The surface this antibody covers is a stretch of helix bearing alanines and aromatic rings, bordered by charged side chains and exposed backbone. It belongs to a DUF5659 domain-containing protein from unclassified Synechococcales.

The target sequence, possibly one domain of that protein: MALSDEELLAYASAWGFRCEADALGIMEIYPPRDSEADWKMMQRGDRWVLFAHGEPQLNFYLDDVLKFLKQRRSA

The starting antibody Fv: VH: EVQLVQSGAEVKKPGESLKISCKGSGYSFTKAIIGWVRQMPGKGLEWMGIIPMHDGDTRYSPSFQGQVTISADKSISTAYLQWSSLKASDTAMYYCARLGYLQGALWLDIWGQGTMVTVSS VL: DIQMTQSPSTLSASVGDRVTITCRASQSIGTDLAWYQQRPGKAPKLLIYKASYLQSGVPSRFSGSGSGTEFTLTISSLQPDDFATYYCQHRDNDTSQWTFGQGTKVEIK

Modelled complex:
Amino acid sequence: MALSDEELLAYASAWGFRCEADALGIMEIYPPRDSEADWKMMQRGDRWVLFAHGEPQLNFYLDDVLKFLKQRRSA
Amino acid sequence: EVQLVQSGAEVKKPGESLKISCKGSGYSFTKAIIGWVRQMPGKGLEWMGIIPMHDGDTRYSPSFQGQVTISADKSISTAYLQWSSLKASDTAMYYCARLGYLQGALWLDIWGQGTMVTVSS
Amino acid sequence: DIQMTQSPSTLSASVGDRVTITCRASQSIGTDLAWYQQRPGKAPKLLIYKASYLQSGVPSRFSGSGSGTEFTLTISSLQPDDFATYYCQHRDNDTSQWTFGQGTKVEIK
């Protein structure tokens, strides 16, 4: 069963990722503070855009965001 | 509505095993994040750990790492707290609670009624 | 690690009194603080989250304020149901570590 955006953000937060909203309320997910990784994910409609080094790379559906985060969560 | 219902009080002897439960009522646990909190008699609240029910990636307080096991059975919407060998110092009230995502952070927004565990010889 | 210290530990008050409880963090935590109420023999209940947001269903006589290291829970006019123990709590997102204050017991005078 797919998670909602709010449930995704709850899991991301529980896993130590930084979750922030911009001035327009658009949600962003950043690596954990102790990570050297340079990526973020930004909400775009029903998709999330992965940025690496400030450049957009991929569009993810919510389930793919979950997979991406699970692979990168701290142990 | 949304409720967490815990298993009943337990009276045990040192060295016995125990598994207590926290069942979600009125919603599915497959999406929940459940935390466990200990309250020793006459004392304050201590967090023990959390479990995101979706994938079971349990996170423990350092004080409880290796002392308890937190687990879940999504098929019956139930989280568990268990001991392999109880000590008298485990005598306490144990609460489960849901971590709700509000204002960009996690808060213990729904609490179970508690399970009293008494360990005495 | 971050420690949370509440004051006072115990407070005696009468119905109708304005009650103020303070929570101090050992280092700045921004507004990442919650207040919980625990009535005698009952489970804790979330009152305030993010320092100042009132949880749904909590009476408006409860309010929270503060940021950084100093936080206050206020009950504007104490009611019979408000005789309870109150806990502040912080969760450090980076470490997933949680700290409760030691509690403040509000007793009938």

Nothing here is measured: the structures are computed, and each outcome is inferred from the modelled interface. Numbering runs sequentially along each chain, without an antibody scheme. Binder residues are labelled heavy or light, and unlabelled residues are the target's. Each design is built on and compared with the best so far, called the template.

Heavy Leu106Arg with light Ser96Asn is predicted to bind more loosely than the starting template. Heavy Leu106, in CDR-H3, rests against Ala10, Ser13 and Ala14, while light Ser96 only grazes Ala14. Those small helix residues offer little to compensate a buried arginine charge, a plausible problem, although the variant cannot be placed reliably on the target.

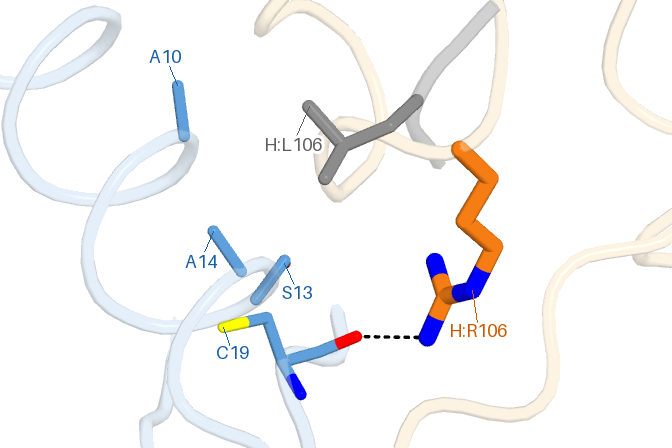
Heavy Leu106Arg, with the old side chain gray, the new one orange, and target Ala10, Ser13, Ala14 and Cys19 blue. Dashes in these pictures mark polar contacts in a single prediction; the text follows the consensus of the predictions, so the two can differ.

Consider heavy Leu106Val with light Asn93Leu. The pair is expected to hurt binding, and its pose is uncertain. Valine remains hydrophobic but may be too short to reach the helix, while leucine cannot reproduce the hydrogen bond from light Asn93 to the Phe17 backbone. Either could be responsible.

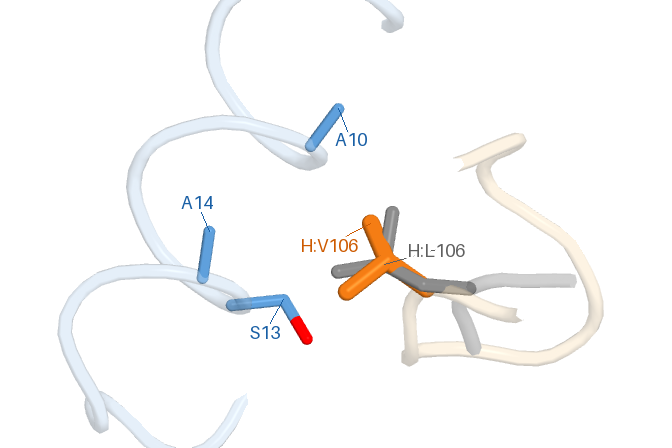
Heavy Leu106Val beside target Ala10, Ser13 and Ala14.

For heavy Ala32Ser with light Asn93Val, the prediction is little change in affinity, so the template stays. Heavy residue 32 bonds to Tyr11 through its backbone, which serine preserves. Light Val93 gives up the Phe17 bond but leans on Gly16, and light Arg91 gains a hydrogen bond to Ser13. These exchanges may roughly cancel.

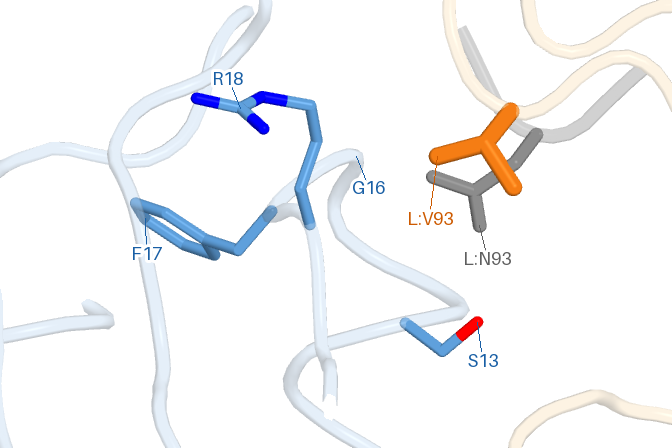
Light Asn93Val beside target Ser13, Gly16, Phe17 and Arg18.

Heavy Ile50Phe, heavy Tyr101Glu and light Asp94Glu together are modelled as looser than the template. Beforehand, heavy Ile50 brushes Ala14, heavy Tyr101 covers Leu9 and Ala10, and light Asp94 forms a salt bridge with Arg33. No dependable structure emerges afterwards. Putting charge on a nonpolar patch is one suspect, but the substitutions cannot be separated.

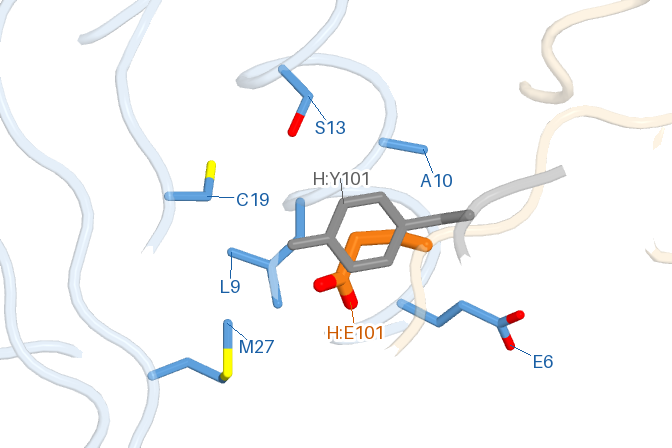
Heavy Tyr101Glu near target Leu9, Ala10, Cys19 and Met27.

Let's look at heavy His54Leu with heavy Asp55Glu, in CDR-H2. They are predicted to help binding, and both enter the template. Heavy Leu54 keeps histidine's packing and backbone bond with Tyr11. The longer heavy Glu55 moves its salt bridge from Arg73 to Lys70 and also lies against Trp15. Its extra reach may matter, though the leucine could contribute too.

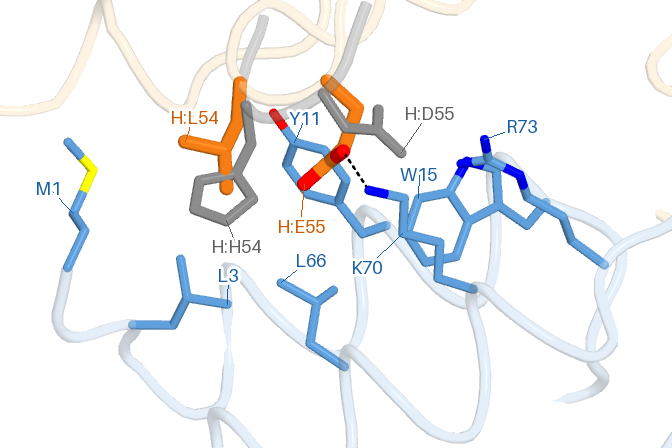
Heavy Asp55Glu and His54Leu among target Tyr11, Trp15, Lys70 and Arg73.

For heavy Lys31Asn, heavy Arg59Leu and light Asp94Tyr, the forecast is a loss of affinity. Heavy residue 31 trades its Glu7 salt bridge for a hydrogen bond. Light residue 94 loses its Arg33 salt bridge, though tyrosine lies along Pro32 and Arg33 and bonds to the Asp34 backbone. Heavy Leu59 loses the Ser74 backbone bond and scarcely reaches Trp15. Neighbouring bonds to Trp15 and Phe17 also disappear, suggesting that new packing does not repay the polar losses.

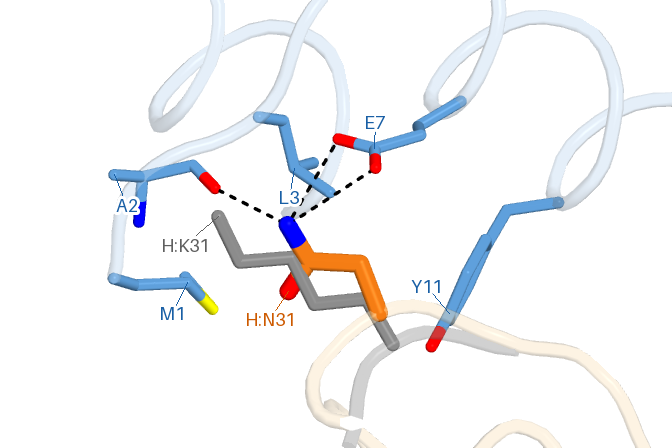
Heavy Lys31Asn beside target Met1, Ala2, Leu3, Glu7 and Tyr11.

Light Ser96Gln alone is computed to bind more tightly than the template, and is carried forward. Serine, which by now bonds to the Ala14 backbone, gives way to a longer side chain resting on Trp15 and Gly16. That added surface apparently outweighs losing both this bond and the one between the heavy Met53 backbone and Tyr11.

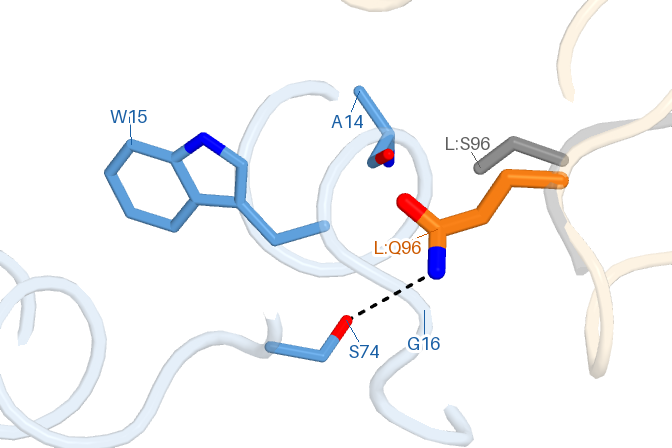
Light Ser96Gln beside target Ala14, Trp15, Gly16 and Ser74.

Take heavy Asp57His. It is predicted to hurt binding. Aspartate accepts a hydrogen bond from Trp15 and pairs with Arg73. Histidine still touches and hydrogen-bonds to Arg73, but loses the salt bridge and the Trp15 bond. A mostly neutral ring seems a poor replacement for a carboxylate serving both partners.

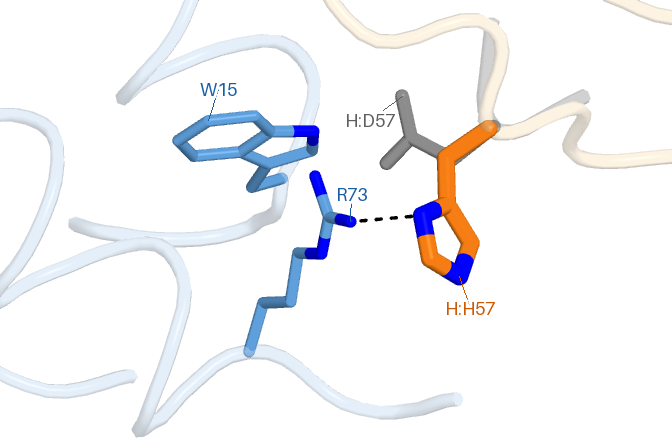
Heavy Asp57His with target Trp15 and Arg73.

With heavy Ile50Arg and heavy Pro52Asn, computed affinity falls. Heavy Arg50 bonds to the Ala14 backbone, heavy Asn52 stays against Tyr11, and the light chain gains bonds to the target backbone. However, heavy Lys31 leaves Leu3 and heavy Ala32 loses its Tyr11 bond. Polar groups must shed water to enter an interface, and the new bonds may not cover that cost.

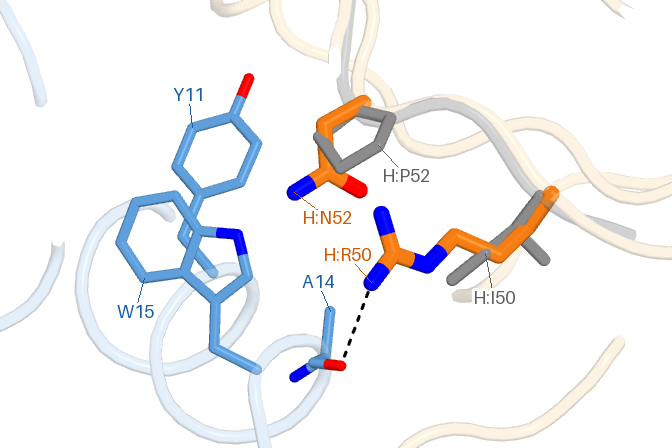
Heavy Pro52Asn and Ile50Arg beside target Tyr11, Ala14 and Trp15.

Heavy Ile33Gly is predicted to bind far more loosely than the template. Isoleucine sits against Ala10 and Tyr11, and without it no trustworthy pose is found. Glycine removes the side chain and frees the backbone, so it probably leaves a gap and may also unsettle CDR-H1.

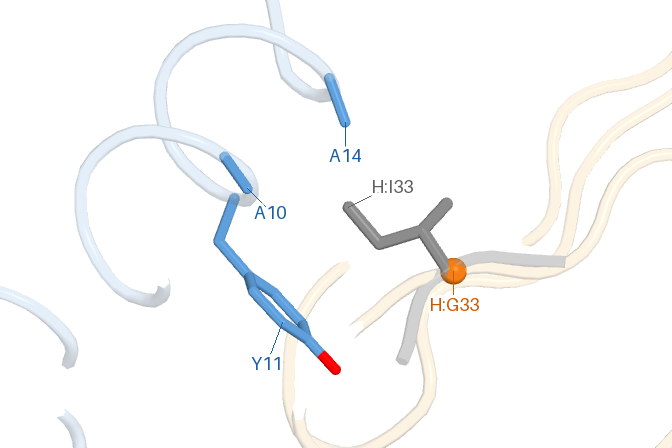
Heavy Ile33Gly laid onto the earlier design's pose, with target Ala10, Tyr11 and Ala14.

Now consider heavy Ala32Ser, heavy Pro52Leu and heavy Tyr101Phe. Together they are expected to help binding, and all join the template. Heavy Ser32 keeps its backbone bond, while heavy Leu52 extends beyond Tyr11 to Ala14 and Trp15. Heavy Phe101, lacking tyrosine's hydroxyl, adds Ser13, Cys19 and Met27 to its contacts with Leu9 and Ala10. Broader nonpolar packing is a reasonable explanation, but no single substitution can claim the gain.

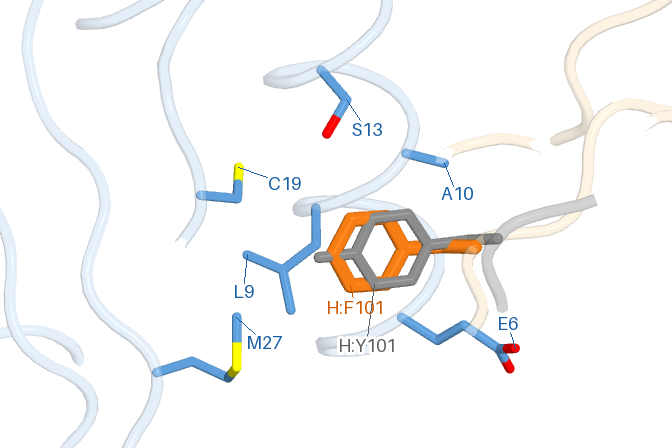
Heavy Tyr101Phe among target Leu9, Ala10, Ser13, Cys19 and Met27.

For heavy Met53Val with light Asn93Val, predicted affinity is about the same, and neither is kept. Heavy residue 53 bonds to Tyr11 through its backbone with either side chain. Light Val93 still touches Gly16 but loses the bonds to the Gly16 and Phe17 backbones. Heavy Lys31 loses its Tyr11 bond, while light Arg91 again gains one to Ser13, perhaps compensating.

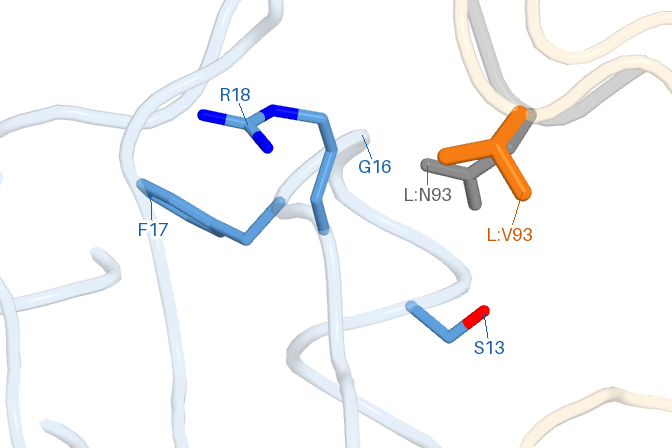
Light Asn93Val near target Ser13, Gly16, Phe17 and Arg18.

Heavy Glu55Tyr with heavy Phe101Ile is modelled as looser than the template. Heavy Tyr55 keeps the same neighbours but cannot form the Lys70 salt bridge. Heavy Ile101 picks up Glu6 while withdrawing from Ser13, Cys19 and Met27, and light Asn93 loses its Gly16 bond. The missing charge, the missing ring or both may explain it.

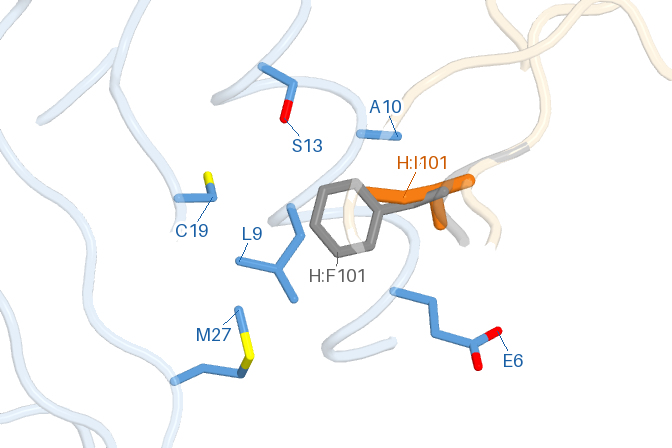
Heavy Phe101Ile near target Glu6, Leu9, Ser13, Cys19 and Met27.

Let's turn to heavy Phe101Glu alone. It is predicted to hurt binding severely. Glutamate retains only Leu9 and Ala10 from the ring's footprint. It probably pays both for lost packing and for holding a charge against nonpolar surface, consistent with the earlier design carrying glutamate here.

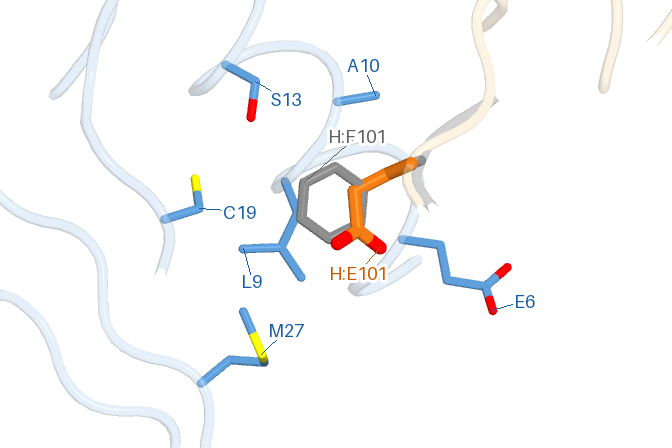
Heavy Phe101Glu near target Leu9, Ala10, Ser13, Cys19 and Met27.

For heavy Gly104Gln, the forecast is essentially unchanged affinity, so glycine stays. Glycine just skims Cys19, whereas glutamine reaches Glu20, Ala21 and Met27. The contacts do not explain why this larger footprint brings no benefit.

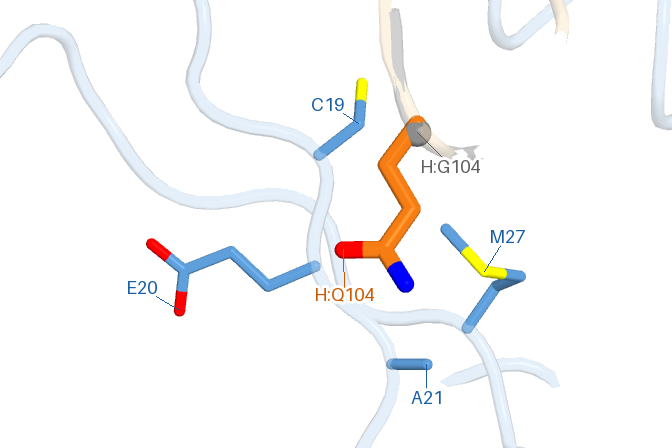
Heavy Gly104Gln beside target Cys19, Glu20, Ala21 and Met27.

Heavy Thr58Ala with heavy Leu102Arg is computed to bind more tightly than the template, and both are kept. Neither original residue contacts the target steadily, nor does the alanine, and arginine only grazes Glu6. Light Arg91 and light Asn93 gain hydrogen bonds to Ser13. Charge attraction or a loop adjustment may contribute, but the direct contacts leave the gain largely unexplained.

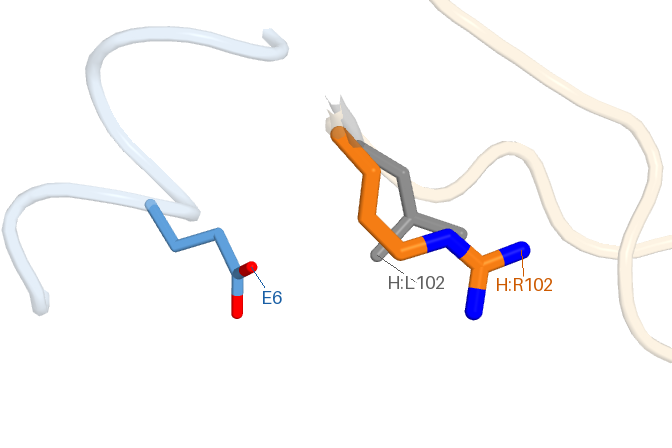
Heavy Leu102Arg near target Glu6.

This last design is the best overall, with a confidently modelled interface and far better predicted binding than the start. It carries heavy Ala32Ser, Pro52Leu, His54Leu, Asp55Glu, Thr58Ala, Tyr101Phe and Leu102Arg, plus light Ser96Gln.

Its sequence: VH: EVQLVQSGAEVKKPGESLKISCKGSGYSFTKSIIGWVRQMPGKGLEWMGIILMLEGDARYSPSFQGQVTISADKSISTAYLQWSSLKASDTAMYYCARLGFRQGALWLDIWGQGTMVTVSS VL: DIQMTQSPSTLSASVGDRVTITCRASQSIGTDLAWYQQRPGKAPKLLIYKASYLQSGVPSRFSGSGSGTEFTLTISSLQPDDFATYYCQHRDNDTQQWTFGQGTKVEIK

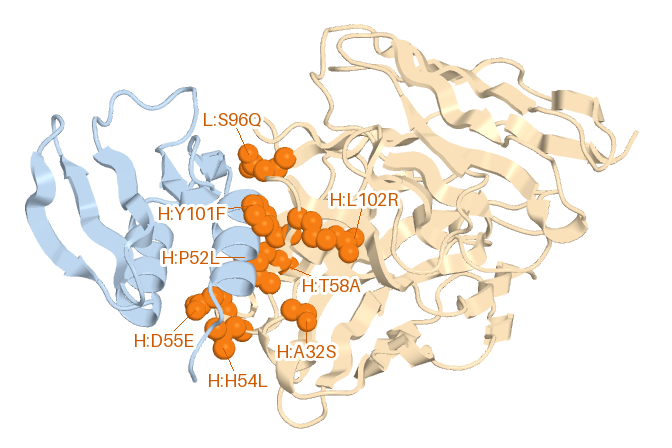
The whole final complex, with the target pale blue, the binder pale orange, and side chains that differ from the start as orange spheres.

The predictions favor a hydrophobic centre over the target helix from Leu9 to Trp15. Heavy Ile33 and heavy Phe101 have the clearest support, while leucines at heavy 52 and 106 are backed only by combined substitutions. Around this centre, they favor complementary charges: heavy Asp57 facing Arg73 and, less certainly, heavy Glu55 facing Lys70, heavy Lys31 facing Glu7, and light Asp94 facing Arg33. Glutamine is preferred to serine at light 96, beside Gly16. Heavy 32, 53 and 104 and light 93 appear to tolerate the replacements tried.

The predictions argue against putting charge into the nonpolar centre, shrinking its side chains or surrendering the surrounding salt bridges, even in exchange for new contacts.